The target is an XRE family transcriptional regulator from Pseudomonadota, and the sequence shown may be only one domain of it.

Target sequence: MADMTEEIMQTEEQRRAFGQRLKALRNQQRRTQKEVAGLIGLQLSQYNKYESGMHIPPADKLIQLAELFTTSIDYLLLGSSDEQLPLSNTRLIERLKALEECQLEEQETVIKLIDAVIMKSRVESAMRPVEQEKGS

Starting binder, the first reference: SLTEEERAYLRERARELKEDFEGDPEYGELFREYVSYDEVFEGLVEYFKETGDVDEAADQNLTYLMERMEELRAQ

Computed backbone of the complex, before any changes:
Amino acid sequence: MADMTEEIMQTEEQRRAFGQRLKALRNQQRRTQKEVAGLIGLQLSQYNKYESGMHIPPADKLIQLAELFTTSIDYLLLGSSDEQLPLSNTRLIERLKALEECQLEEQETVIKLIDAVIMKSRVESAMRPVEQEKGS
Amino acid sequence: SLTEEERAYLRERARELKEDFEGDPEYGELFREYVSYDEVFEGLVEYFKETGDVDEAADQNLTYLMERMEELRAQ
């Protein structure tokens, strides 16, 4: 049966975009392709195929890459959300995971705080003057 | 243009790259058959001039060479 990863990565353009996201994430960590390949147990040629868009990685390597780059499989496959925004704040993610072990009342308190911060940010954004282009 | 020192460094790096390419379990035989040292060196020089980074140049050169190998397989 076809792998969901293969179905999503059917076109050459989609594979190339996937590879470009890998490359950007790797460069953010200042690692070479050889270093990344070694960290997840691949030959350099196998990893190079992923960055160049020749191949898509199998699911187990997608999981390892997402963990290595501190990103989601969703971001790797589909991109940001201008295309889909990944969660990139590792400190925030770890705090959210730890929160799952807290009592539900404590979790709700944090959610209310998050909502308040988001609402404040949206109100502040809505109050900015709209830039107007001078007539052409 | 490259300095003599840069050129000597790239020649040595190209030897290492060719050996690495030839050792690849998937592409090694095709690299040995179709890719000369001179081709590895010239590709490395071209990509190094573009990137200024020998590791990036090697990665781009490998991609180019693997694309050639895949085209040969398709014939």

Everything that follows is computed, structures and outcomes alike: a model's judgement of each predicted interface, not a laboratory assay, decides whether a substitution counts as better or worse.

The first step puts arginine in place of Glu67, on the binder's fourth helix. In the reference, Glu67 rests against the target's Met54. Upon this substitution, the complex with the target is predicted to form more readily, and the variant becomes the new reference. Arg67 now hydrogen-bonds through its side chain to the backbone of the target's Ser52. A likely reason is that a long, polar side chain finds a partner here, where a carboxylate had only a nonpolar neighbor.

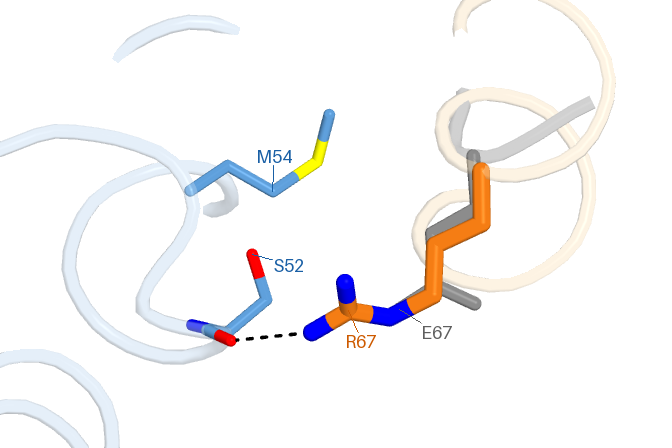
Arginine in place of Glu67 on the binder, with the old side chain in gray, the new one in orange and the target's Ser52 and Met54 in blue. Here and below, any dashes link polar atoms that lie close in one sampled model; only those that persist from model to model count as bonds in the text.

The second step makes two substitutions on the same helix: arginine in place of Thr63 and tyrosine in place of Met66. Thr63 hydrogen-bonds to the target's Asn48, while Met66 packs against Asn48, Lys49 and Met54. The double variant, modelled in complex with the target, is seemingly a far weaker binder, and the reference stands. The model no longer settles on a reliable placement, so there are no new contacts to read. Both new side chains are much bulkier than threonine or differently shaped from methionine, which may upset a close-fitting surface, but the pair cannot be separated.

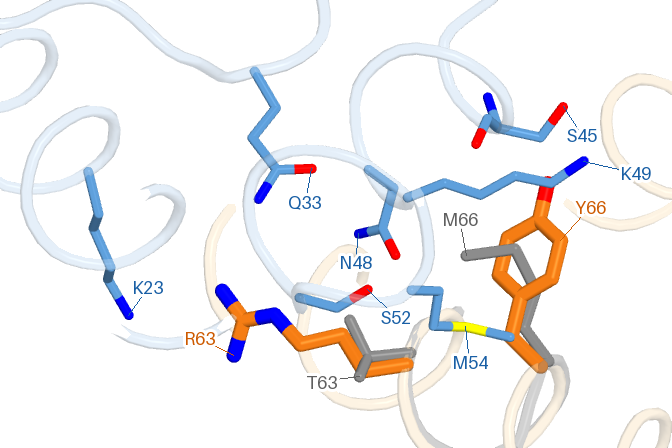
Arginine in place of Thr63 and tyrosine in place of Met66, laid onto the earlier design's pose, with the target's Lys23, Gln33, Ser45, Asn48, Lys49, Ser52 and Met54.

The third step combines glutamate in place of Arg15, phenylalanine in place of Tyr27 and aspartate in place of Thr63. Arg15, on the first helix, has no steady contact with the target; Tyr27, in a loop, packs on Lys49 and Met54; Thr63 bonds to Asn48. Looking at the three together, the predicted binding verdict is unfavorable, though not drastically so, and the reference is kept. Asp63 preserves the hydrogen bond to Asn48, and Phe27 packs on Ser45 and Lys49. Nearby, the binder's Asp59 gains a salt bridge with the target's Lys23 but gives up its contacts with Gln33 and Asn48. These mixed changes do not explain the result clearly.

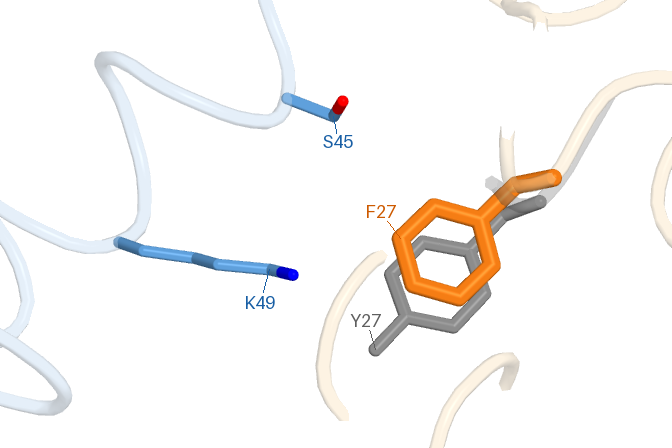
Phenylalanine in place of Tyr27, with the old binder laid onto the new pose and the target's Ser45 and Lys49 shown.

The fourth step places tyrosine in place of Glu26 and histidine in place of Thr63. Glu26, in the loop, forms a salt bridge with the target's Lys49, and Thr63 still bonds to Asn48. The binding outlook for this pair is likely strongly negative, so the reference does not change. Tyr26 finds no steady partner, and His63 packs on Ser52 and Met54 instead of bonding to Asn48. The plainest inference is that an uncharged ring cannot replace the ion pair with Lys49, though the loss at position 63 may contribute too.

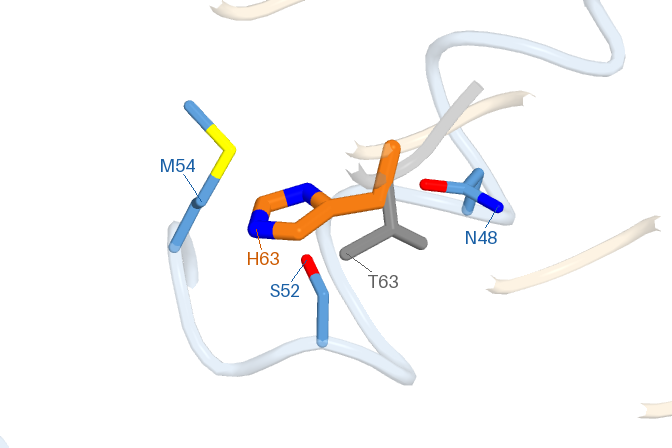
Histidine in place of Thr63, beside the target's Asn48, Ser52 and Met54.

The fifth step introduces lysine in place of Gly23, at the end of the first helix, and valine in place of Met66. Gly23 only grazes the target's Gln43, whereas Met66 packs on Asn48, Lys49 and Met54. The sequence containing both substitutions is predicted to bind the target more tightly, and it becomes the reference. Lys23 makes no steady contact. Val66 keeps Asn48 and Lys49, adds Ser45 and leaves Met54. A compact nonpolar side chain seems to suit this patch, but the gain belongs to the pair. Elsewhere, the binder's Asp20 now packs on Lys34, and Asp59 bonds to Gln33 while sitting near the like-charged Glu51.

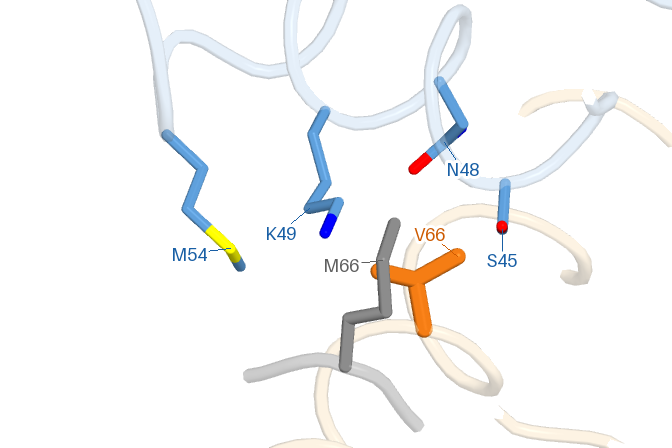
Valine in place of Met66, with the target's Ser45, Asn48, Lys49 and Met54.

The sixth step sets tyrosine in place of Asp24 and isoleucine in place of Val66. Asp24, a loop residue, hydrogen-bonds to the target's Ser45; Val66 packs on Ser45, Asn48 and Lys49. Judged against the reference, this variant's predicted hold on the target is far looser, and it is set aside. The binder is placed differently, and neither new side chain has a steady contact. Isoleucine is only slightly larger than valine, so the exchange of a small acid for a large ring may matter more, but nothing here isolates it.

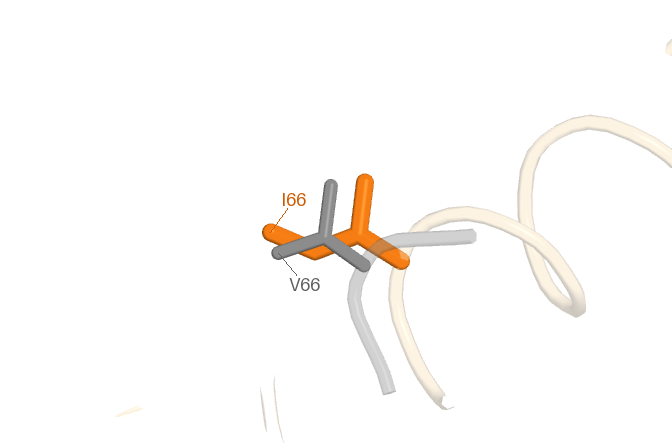
Isoleucine in place of Val66, with the old binder laid onto the new pose; no target residue is close enough to be drawn.

The seventh step is a single substitution, leucine in place of Asp59 on the fourth helix. Asp59 forms a salt bridge with the target's Arg26 and a hydrogen bond to Gln33, despite lying close to Glu51. Upon this change, the complex is predicted to form far less readily, and the reference remains. The modelled pose changes, and Leu59 touches nothing steadily. Here the effect can be assigned to one position: leucine offers neither charge for the arginine nor a hydrogen bond for the glutamine.

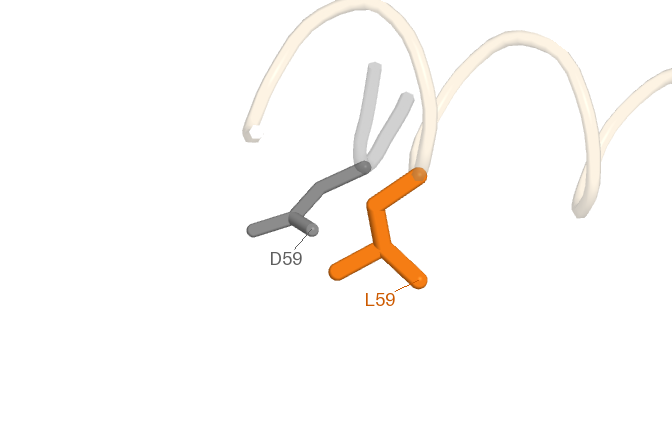
Leucine in place of Asp59, with the old binder laid onto the new pose; no target residue is close enough to be drawn.

The eighth step joins glutamate in place of Asp20, phenylalanine in place of Glu26 and tyrosine in place of Leu62. Asp20, on the first helix, packs on and forms a salt bridge with the target's Lys34; Glu26 pairs with Lys49; Leu62, on the fourth helix, packs on Gln33, Leu44 and Asn48. This triple variant, modelled with the target, seems a far weaker binder, so the reference holds. No dependable placement emerges. Losing the negative charge at position 26 is a plausible contributor, since glutamate at position 20 at least keeps its charge.

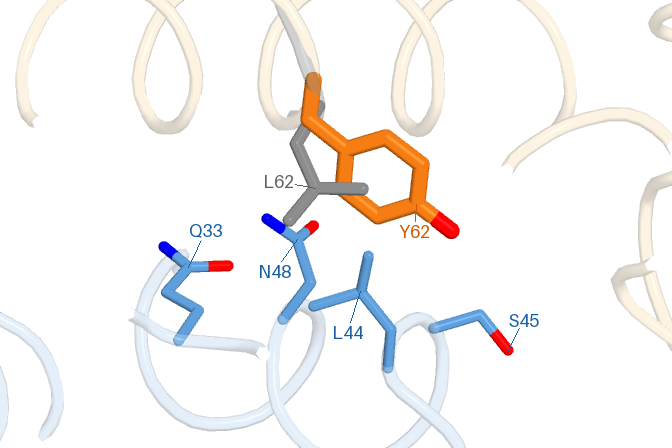
Tyrosine in place of Leu62, with the target's Gln33, Leu44, Ser45 and Asn48.

The ninth step returns to the same three positions, with tyrosine in place of Asp20, proline in place of Glu26 and isoleucine in place of Leu62. The contacts at stake are again the salt bridges to Lys34 and Lys49 and the packing around the target's Leu44. Looking at this combination, the predicted verdict is strongly unfavorable, and the reference is retained. Tyr20 does gain contacts, packing on Gln43 and Leu44 and hydrogen-bonding to the backbone of Leu44. Ile62 keeps Leu44 and Asn48 but leaves Gln33, and Pro26 merely brushes Gln43. The new contacts apparently do not repay the loss of two ion pairs.

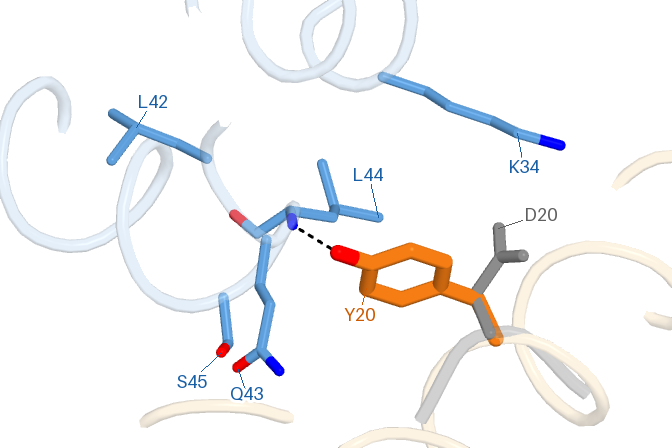
Tyrosine in place of Asp20, with the target's Lys34, Leu42, Gln43, Leu44 and Ser45.

The tenth step brings serine in place of Tyr27, serine in place of Leu62 and leucine in place of Glu70. Tyr27 packs on Ser45 and Lys49 and hydrogen-bonds to Lys49; Leu62 packs on Gln33, Leu44 and Asn48; Glu70, further along the fourth helix, packs on Met54. The binding outlook is likely strongly negative, and the reference is unchanged. The binder shifts, Ser27 loses touch with the target, and the other two new residues make only slight contact. Even the unaltered Glu26 loses its salt bridge. Serine probably provides too little nonpolar surface to replace tyrosine and leucine.

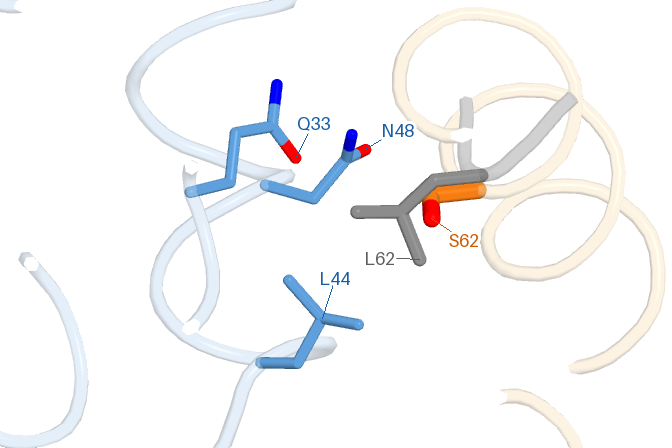
Serine in place of Leu62, with the target's Gln33, Leu44 and Asn48.

The eleventh step pairs serine in place of Leu62 with arginine in place of Val66. Both original residues are nonpolar and pack on the target, Leu62 around Leu44 and Val66 over Ser45, Asn48 and Lys49. The sequence containing these substitutions is predicted to bind far more loosely, and the reference stays. The pose is different, with no steady contact from either new residue. One likely reason is that two adjoining nonpolar contacts are replaced by polar groups, one of which brings positive charge close to where Lys49 lies.

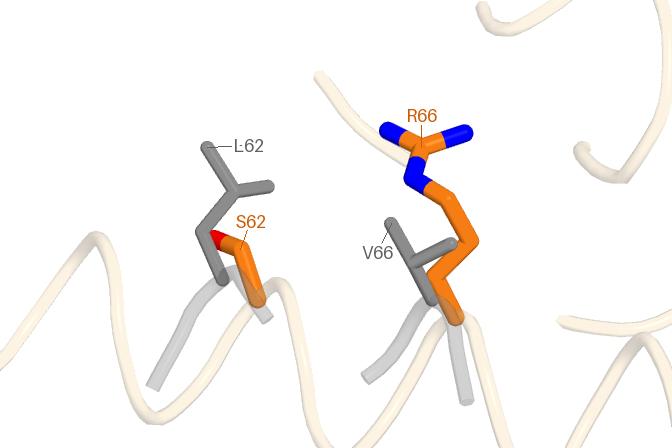
Serine in place of Leu62 and arginine in place of Val66, with the old binder laid onto the new pose; no target residue is close enough to be drawn.

The twelfth step tests lysine alone in place of Glu26, whose salt bridge with the target's Lys49 has persisted in the reference. Judged against that reference, the variant's predicted hold is far looser, and it is not carried forward. The binder adopts another pose, and Lys26 has no steady contact. Since nothing else changes, the result points to position 26 itself: lysine would turn attraction to Lys49 into repulsion.

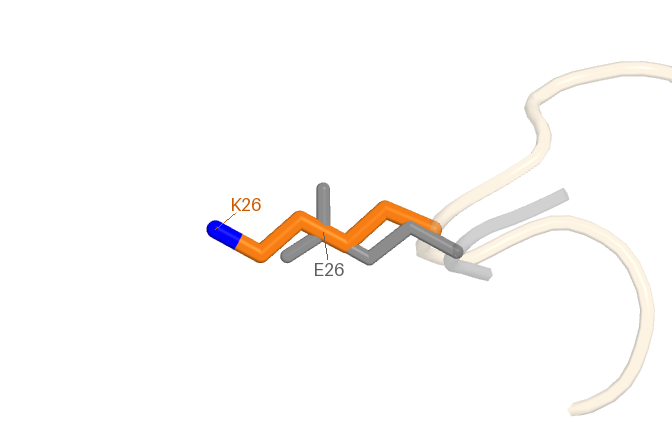
Lysine in place of Glu26, with the old binder laid onto the new pose; no target residue is close enough to be drawn.

The thirteenth step substitutes leucine in place of Asp24 and tyrosine in place of Val66. As before, Asp24 bonds to Ser45, and Val66 packs on Ser45, Asn48 and Lys49. Upon this double change, the complex is predicted to form far less readily, leaving the reference in place. The pose differs, and both new side chains lack steady contacts. Leucine cannot make the side-chain hydrogen bond that aspartate can, while tyrosine is much larger than valine; either could be responsible.

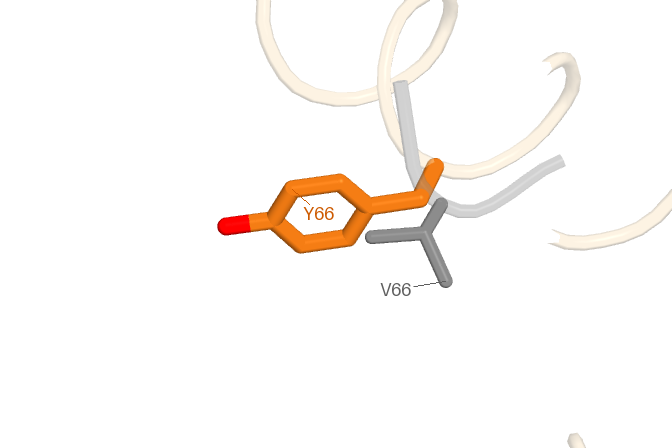
Tyrosine in place of Val66, with the old binder laid onto the new pose; no target residue is close enough to be drawn.

The fourteenth step takes lysine in place of Leu17 and tyrosine in place of Phe21, both on the first helix. Leu17 lightly touches the target's Leu44, and Phe21 packs on Ser45. In its modelled complex, this variant is seemingly a far weaker binder, and the reference persists. Neither new residue keeps a steady contact in the altered pose. Adding a charge at position 17 and a hydroxyl at position 21 makes both sites more polar, which may disfavor their nonpolar surroundings.

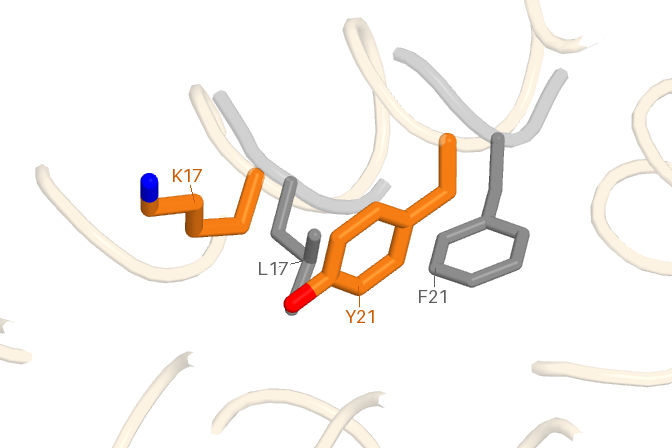
Lysine in place of Leu17 and tyrosine in place of Phe21, with the old binder laid onto the new pose; no target residue is close enough to be drawn.

The fifteenth step gathers phenylalanine in place of Tyr27, phenylalanine in place of Leu62 and glutamine in place of Arg67. Tyr27 both packs on and hydrogen-bonds to Lys49, Leu62 packs on Gln33, Leu44 and Asn48, and Arg67 now only skims Ser52 and Met54. For this trio, the predicted verdict is strongly unfavorable, and the reference is kept. Much packing survives: Phe27 on Ser45 and Lys49, Phe62 on Leu44, Ser45 and Asn48, and Gln67 on Met54. However, Tyr27's hydrogen bond is gone, and Val66 trades Ser45 and Asn48 for Met54. The missing hydroxyl may be part of the cause, but the contacts leave so large a drop only partly explained.

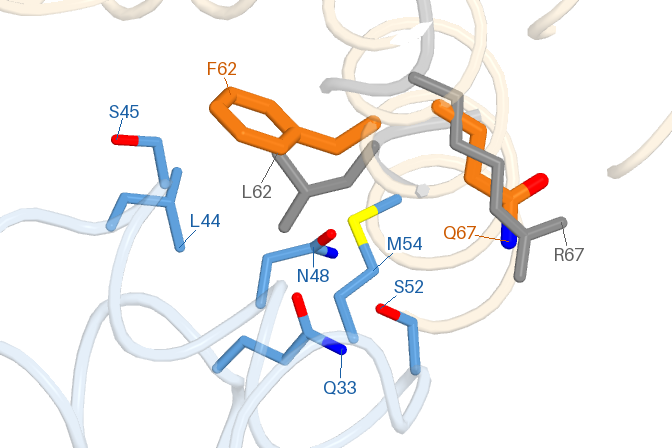
Phenylalanine in place of Leu62 and glutamine in place of Arg67, with the target's Gln33, Leu44, Ser45, Asn48, Ser52 and Met54.

The sixteenth step alters three binder residues away from the interface: alanine in place of Tyr9, arginine in place of Glu12 and alanine in place of the binder's own Leu44. The first two lie on the first helix and the last on the third, and none has a steady contact with the target. The binding outlook is likely positive, and the variant becomes the reference. The new residues do not touch the target steadily either, so the contacts offer no explanation. An indirect effect through the binder's own fold is possible, but unproven.

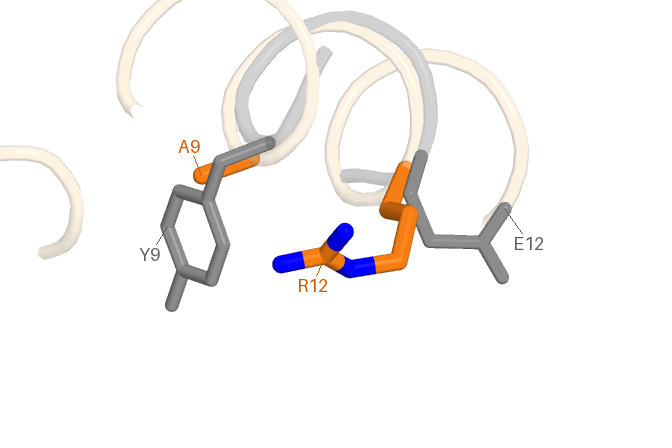
Alanine in place of Tyr9 and arginine in place of Glu12; no target residue is close enough to be drawn.

This last reference is the best design overall, and its predicted binding is far better than the starting binder's. It carries Ala9, Arg12, Lys23, Ala44, Val66 and Arg67.

Final binder: SLTEEERAALRRRARELKEDFEKDPEYGELFREYVSYDEVFEGAVEYFKETGDVDEAADQNLTYLVRRMEELRAQ

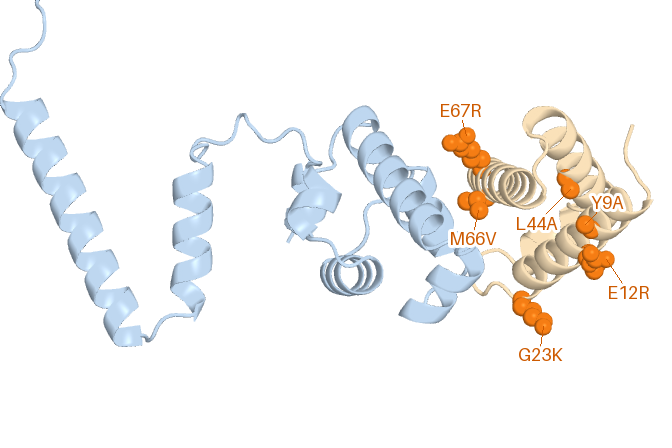
The whole final complex, with the target in pale blue, the binder in pale orange and the side chains that differ from the start as orange spheres.

What the predictions favor against this target is a set of acidic side chains surrounding a compact nonpolar strip. The clearest evidence is at positions 26 and 59, each tested alone. Glutamate at 26 suits the target's Lys49, and lysine there is strongly disfavored; aspartate at 59 serves Arg26 and Gln33, and leucine fails. Aspartate at 20, facing Lys34, and at 24, bonding to Ser45, also appear worth keeping, though their replacements were tried only in combinations. Glu56, which pairs with the target's Lys23, was never varied.

Between these charges, position 62 appears to want leucine: isoleucine, phenylalanine, tyrosine and serine all appear only in disfavored combinations. Position 66 seems to favor valine, with arginine, tyrosine and isoleucine all in variants that fare far worse. Tyrosine at 27 offers both packing and a hydrogen bond, and threonine at 63 a small side chain that reaches Asn48. At 67, arginine is preferred to glutamate, although its contact weakens in later models.

The main things to avoid are positive charge near Lys49, loss of the acids that meet the target's basic residues, and bulky or polar replacements in the nonpolar strip. A new contact is not enough if it costs an ion pair, and changes far from the interface can still matter for reasons the contacts do not show.